Student: How can a small helical binder cover exposed leucines, prolines and aromatic rings while also accommodating the charged side chains nearby? That is the problem posed by this site on a helix-turn-helix transcriptional regulator from Hyphomicrobiales.

The target sequence is: MASDQEKFEKQERAKRLKAARETAGISGPKGVVSASDGQINENVYKGHESGRNGFSVSDGRVYADLFDVSLEWLYLGEGSPTKSKPIARKAKGETEVKELLRQIEGLPEAAIEPLWGLVTFYLPKGDDQSEDSPSRDQSEPASLHRV

The starting minibinder is: SHAAEKREYESNRAVSLGTADMLQREGKLDSARRLRDFLEDIKENFEEYARVTEKVERRAAAQ

A model of the two together, with the target as the first chain:
Amino acid sequence: MASDQEKFEKQERAKRLKAARETAGISGPKGVVSASDGQINENVYKGHESGRNGFSVSDGRVYADLFDVSLEWLYLGEGSPTKSKPIARKAKGETEVKELLRQIEGLPEAAIEPLWGLVTFYLPKGDDQSEDSPSRDQSEPASLHRV
Amino acid sequence: SHAAEKREYESNRAVSLGTADMLQREGKLDSARRLRDFLEDIKENFEEYARVTEKVERRAAAQ
């Protein structure tokens, strides 16, 4: 049951969500759909950004990664919107992880699946995967088939 | 859920550390080192990810 404090927090999360989107240069909910390669539903996002519907911590993680902001700031309003540490991102690291795994000689076939289950938490050290738009899922077929 | 995600992470890490031990026993020292370096980077990232997630979940539940 929503208290006045819960309503306030929901509205404040929505304001921070909108601010994060605008700072990321994404023009509106349709832009969010495009930036997430269709993984985010436009109407669901509208409800979250308007404050009409609260979003879960899981949703917040998706948004924080997409807009390159701190989950702690987005959800709690604590700290800086700028990440103090990289948050694990799947989209830009996948090709590098596949190459890294290929370079480990003698890796048995059975070892691949557990390592692939860890890939979400891999961040390439110190390299810039280019700070271009955060296409968080670069493993989509288009990126593999076209190029 | 985060709890299920954490269990899966721990299981995958344990298996992968076992792989590194096997590579070392087989004398594939560079491969074992590369794998352990990879796992250490992932561990650092996962720990920060888990810390933030658990803090936010605790705070959300307290509301």

Tutor: All structures and outcomes here come from a prediction model, and real binding may differ. Each trial changes the binder and is compared with the parent sequence, the best design so far.

Student: What do N45K and T53V do, both in the second helix?

Tutor: The predicted effect is positive, and this becomes the parent sequence. Asn45 hydrogen-bonds to the backbone of target Phe121; Lys45 instead pairs with target Asp65 and lies against Tyr122, though near positive Lys83. Val53 packs against target Val57, whereas threonine only grazes Arg61. Either change could be responsible.

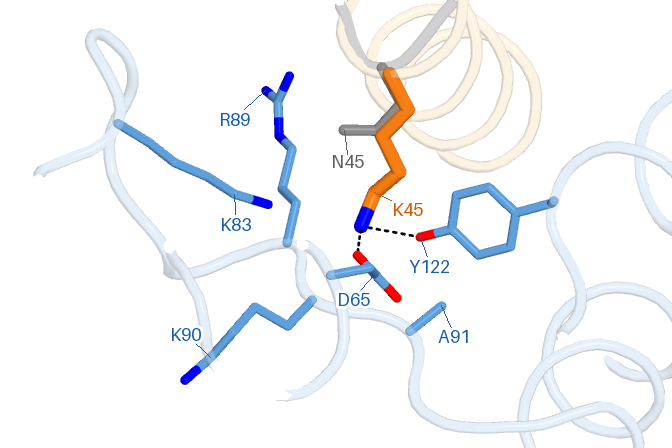
N45K near target Asp65, Lys83 and Tyr122, with the old side chain overlaid in gray, the new one orange and target residues blue. Throughout, dashed lines are the polar contacts of just the one model drawn; a bond that most other predictions lack is treated as absent in the text.

Student: And R59I, near that helix's end?

Tutor: The modelled interaction gets weaker. Arg59 forms a salt bridge with target Glu78, while uncharged isoleucine finds no lasting partner.

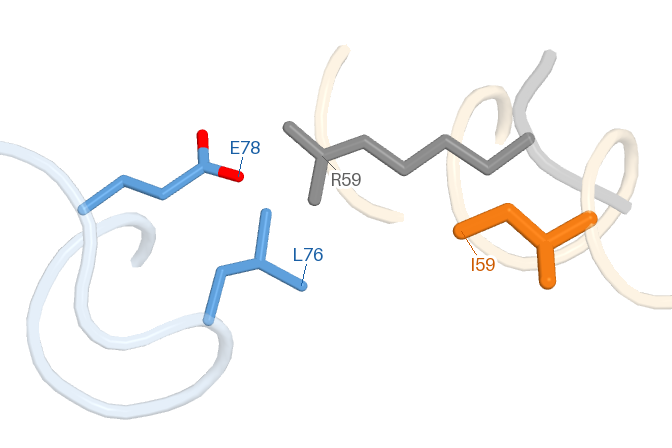
R59I beside target Leu76 and Glu78.

Student: What about R59M?

Tutor: It is also inferior by the score. Methionine is long and flexible but makes no steady contact either, suggesting that the charge matters. Arg59 stays.

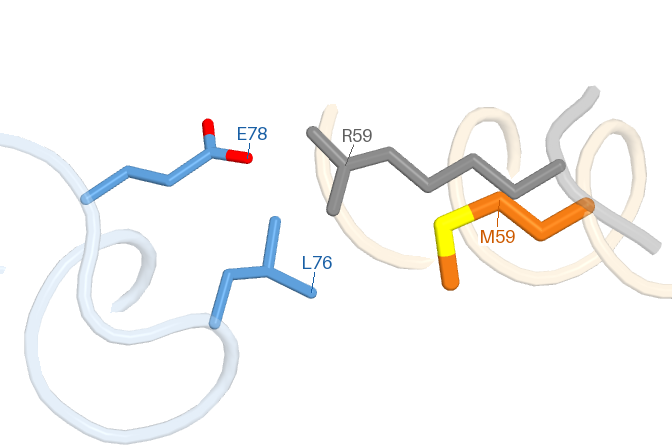
R59M beside target Leu76 and Glu78.

Student: How do L23M and V52Y fare?

Tutor: They are expected to reduce affinity sharply. In the parent sequence, Leu23 of the first helix rests on target Gly106, and Val52 nestles among target Val57, Leu71, Glu72, Tyr75 and Leu76. Tyrosine may be too bulky there, but the variant cannot be placed reliably, so the cause is uncertain.

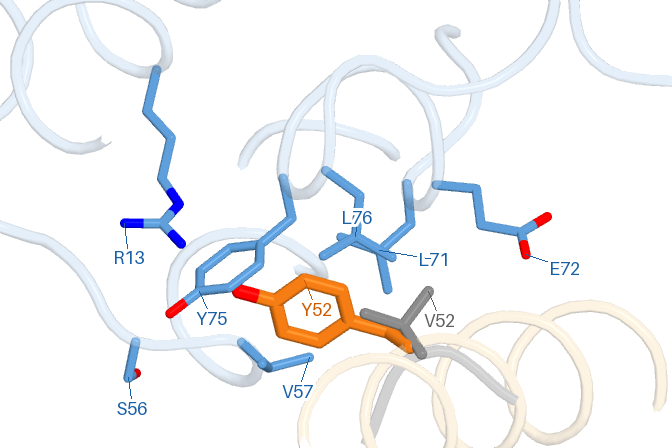
V52Y overlaid on the earlier pose, among target Val57, Leu71, Glu72, Tyr75 and Leu76.

Student: What happens with F46Y and Y49W?

Tutor: The predicted effect is negative. Position 46 touches target Phe121 with either ring. Trp49 keeps tyrosine's contacts with target Val57, Arg61 and Phe121 and hydrogen-bonds to Ser58, but loses Leu71. That loss may outweigh the new bond, though neither change is isolated.

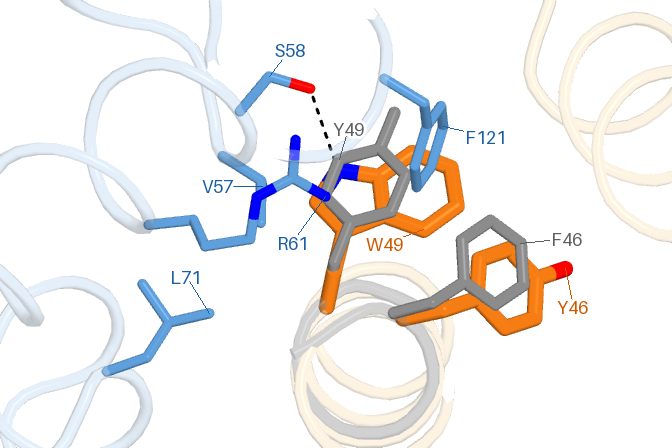
Y49W and F46Y with target Val57, Ser58, Arg61, Leu71 and Phe121.

Student: And V15F with K45F?

Tutor: The modelled interaction weakens. Phe15 extends valine's contact with target Pro114 to Ala110 and Ala111. Phe45 lies against target Arg61, Phe121 and Tyr122 but gives up the Asp65 salt bridge, which the added packing may not repay.

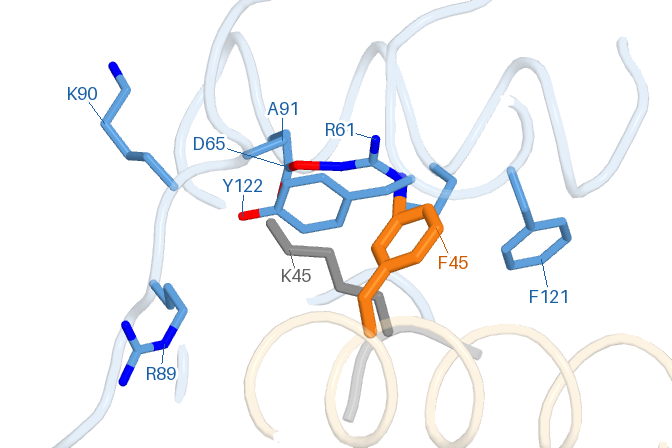
K45F near target Arg61, Asp65, Phe121 and Tyr122.

Student: What of R13M in the first helix and K28R in the loop?

Tutor: The pair is expected to enhance affinity and joins the parent sequence. Met13 packs against target Leu118, which arginine hardly reaches, and Arg28 touches target Gly106 just as lysine does. Binder Lys45 also moves away from target Lys83. Better nonpolar coverage is a plausible explanation, but the credit cannot be divided.

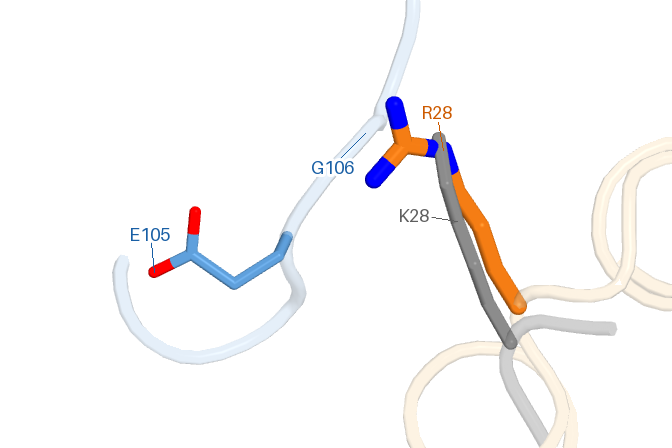
K28R beside target Glu105 and Gly106.

Student: How about T19V and F38A?

Tutor: The predicted effect is strongly negative. Phe38, in the second helix, fits among target Leu100, Leu101, Leu115 and Val119, while alanine only brushes Glu96 and Leu100. Val19 also loosens threonine's contact with target Ala111. Emptying that hydrophobic hollow is the likelier cause.

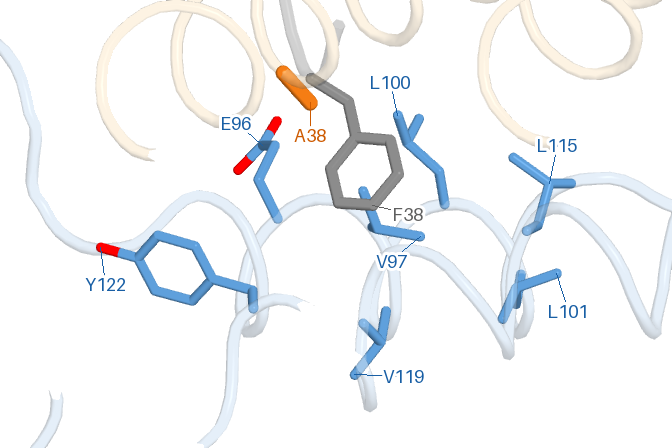
F38A among target Leu100, Leu101, Leu115 and Val119.

Student: What follows from R28Q and E48K?

Tutor: The modelled interaction gets much weaker. Gln28 scarcely reaches target Gly106, where arginine rests. Glu48 packs against target Leu71 and hydrogen-bonds to its backbone; Lys48 loses this and brings positive charge near target Lys83. Both changes may contribute.

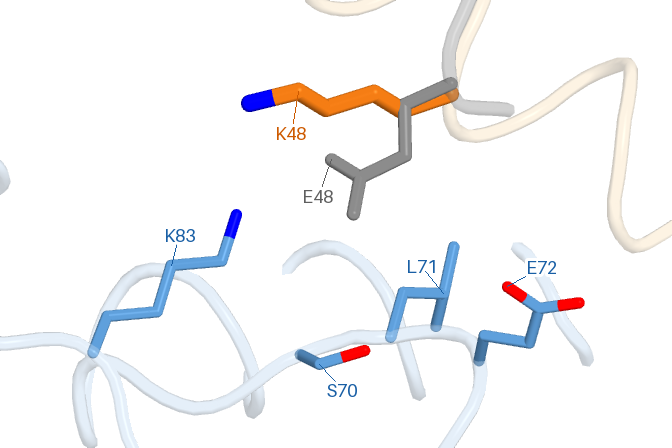
E48K near target Leu71, Glu72 and Lys83.

Student: And M22F with F46W?

Tutor: The predicted effect is about neutral, so the parent sequence stays. Position 22 still touches target Pro108, and position 46 target Phe121. The larger side chains find no new partners.

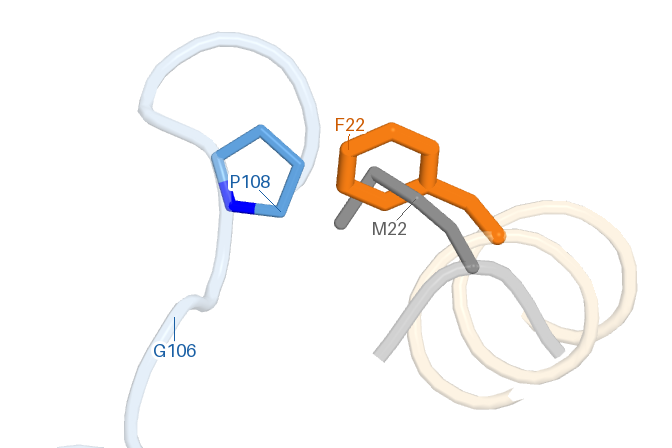
M22F beside target Gly106 and Pro108.

Student: What about N12T and L35P?

Tutor: That variant is far inferior by the score and has no dependable pose. In the parent sequence, Asn12 touches target Pro114 and Leu118, and Leu35 covers target Ile104 and Leu115. Proline lacks the amide hydrogen a helix needs and may distort the second helix, though threonine could also contribute.

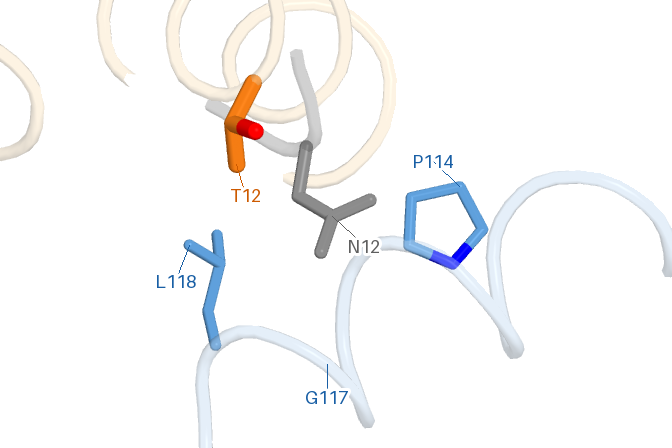
N12T overlaid on the earlier pose, near target Pro114, Gly117 and Leu118.

Student: What does Y9E do in the first helix?

Tutor: It is expected to reduce affinity. Tyr9 covers target Leu118 and Phe121. Glutamate keeps Phe121 and hydrogen-bonds to target Tyr122 but leaves Leu118, and binder Phe38 slips off target Leu100. A carboxylate probably suits this oily surface less than a ring.

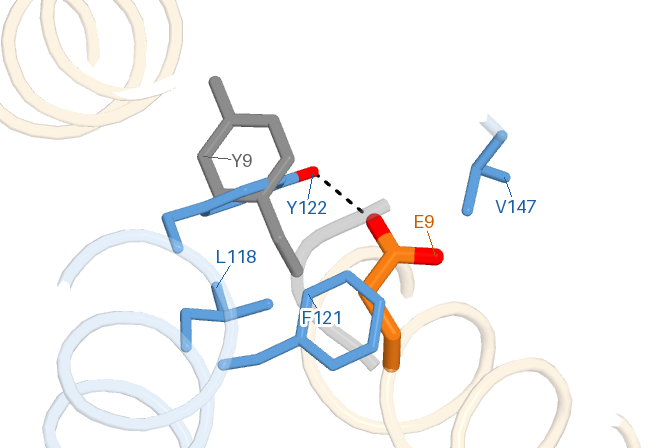
Y9E near target Leu118, Phe121 and Tyr122, with the old binder overlaid on the new pose.

Student: And Y9L with L23V?

Tutor: Affinity is predicted to fall steeply. Both side chains shrink, perhaps loosening Tyr9's hold on target Leu118 and Phe121 and Leu23's on target Gly106. With no trustworthy pose, that remains a guess.

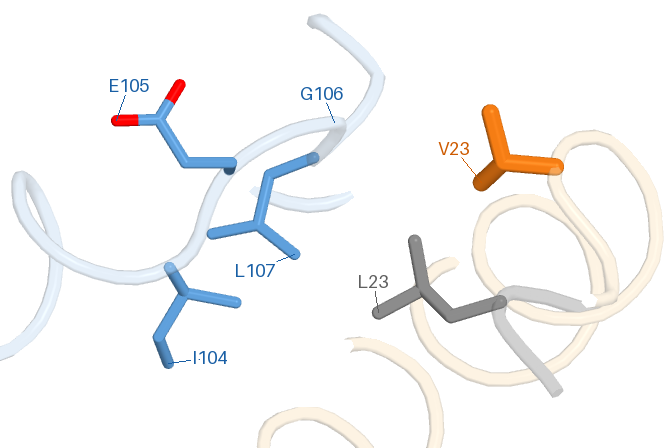
L23V overlaid on the earlier pose, beside target Ile104, Glu105, Gly106 and Leu107.

Student: What about L23Y alone?

Tutor: It is inferior by the score. Tyrosine trades target Gly106 for Ile104 and Leu107, while binder Glu5, Met13 and Met22 lose target Phe121, Leu118 and Pro108, respectively. The ring may nudge the first helix out of position.

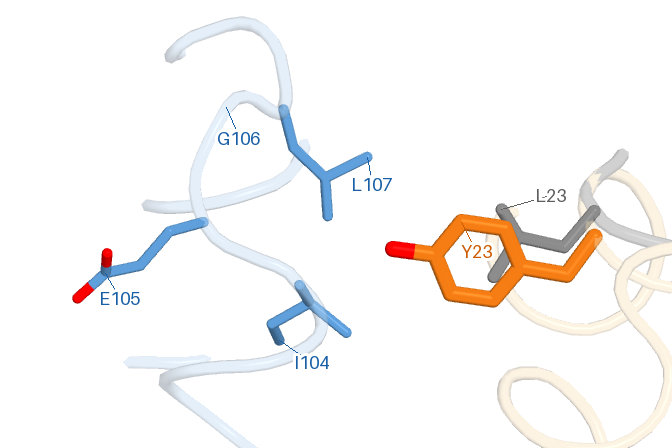
L23Y beside target Ile104, Gly106 and Leu107.

Student: How does V15T fare?

Tutor: The modelled interaction gets stronger, making this the parent sequence. Threonine resembles valine in shape and still touches target Pro114, while binder Lys45 returns near target Lys83. These contacts do not explain the gain.

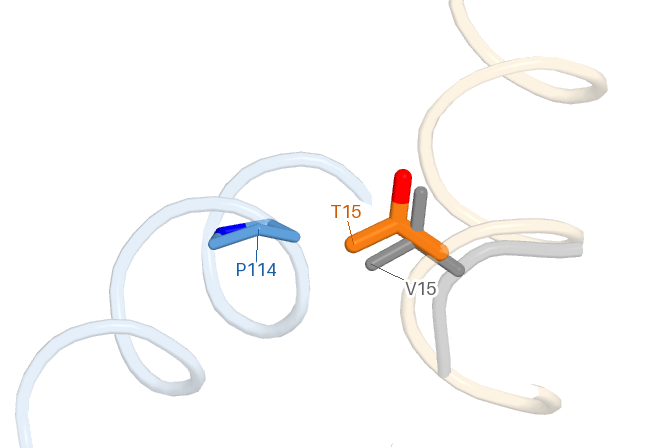
V15T beside target Pro114.

Student: And L23R with F46W?

Tutor: The predicted effect is heavily negative, with no reliable placement to show what replaces Leu23 on target Gly106 or Phe46 on target Phe121. Trp46 appears tolerated alongside M22F, so suspicion falls on Arg23, a long, charged replacement for a nonpolar residue.

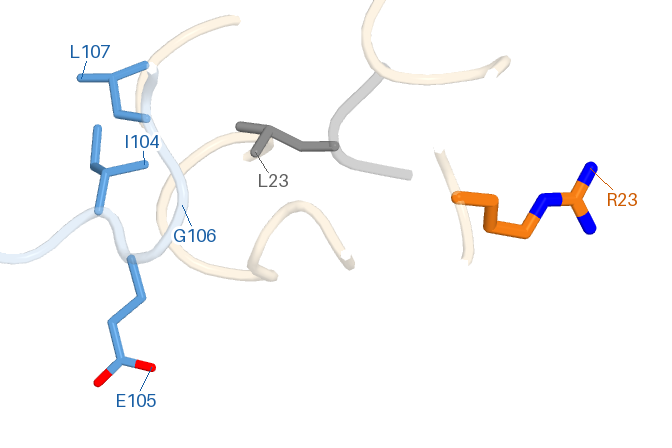
L23R overlaid on the earlier pose, beside target Ile104, Glu105, Gly106 and Leu107.

Student: Which design is best overall?

Tutor: The one carrying R13M, V15T, K28R, N45K and T53V. It is far superior to the start by the score, with a confidently predicted interface.

Its sequence is: SHAAEKREYESNMATSLGTADMLQREGRLDSARRLRDFLEDIKEKFEEYARVVEKVERRAAAQ

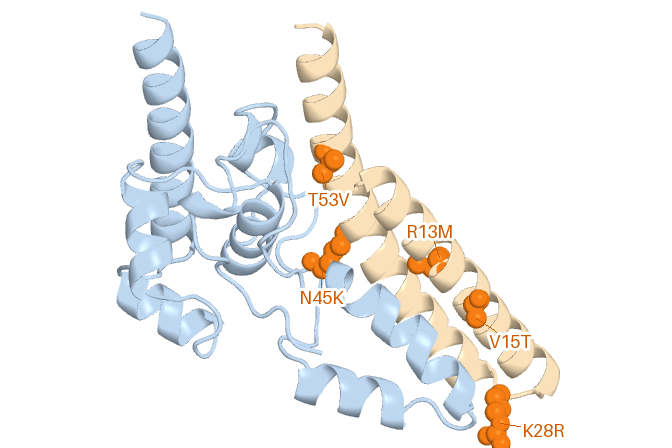
The final complex, with the target pale blue, the binder pale orange and side chains differing from the start as orange spheres.

Student: So what does this target want?

Tutor: The predictions favor well-fitted nonpolar packing. Binder Leu35 and Phe38 cover the target's patch around Leu115, Tyr9 and Met13 meet target Leu118, and aromatic rings at 46 and 49 meet target Phe121. Compact valines at 52 and 53 sit against target Val57, Leu23 and Arg28 against target Gly106, and small Thr15 against target Pro114.

They also favor specific polar partners: binder Lys45 for target Asp65, Arg59 for target Glu78, and Glu48 for the backbone of target Leu71. They disfavor uncharged replacements at 59, glutamate at 9 and replacing Leu23. On evidence from paired changes only, they also warn against shrinking Phe38, enlarging Val52, reversing the charge at 48 and putting proline at 35.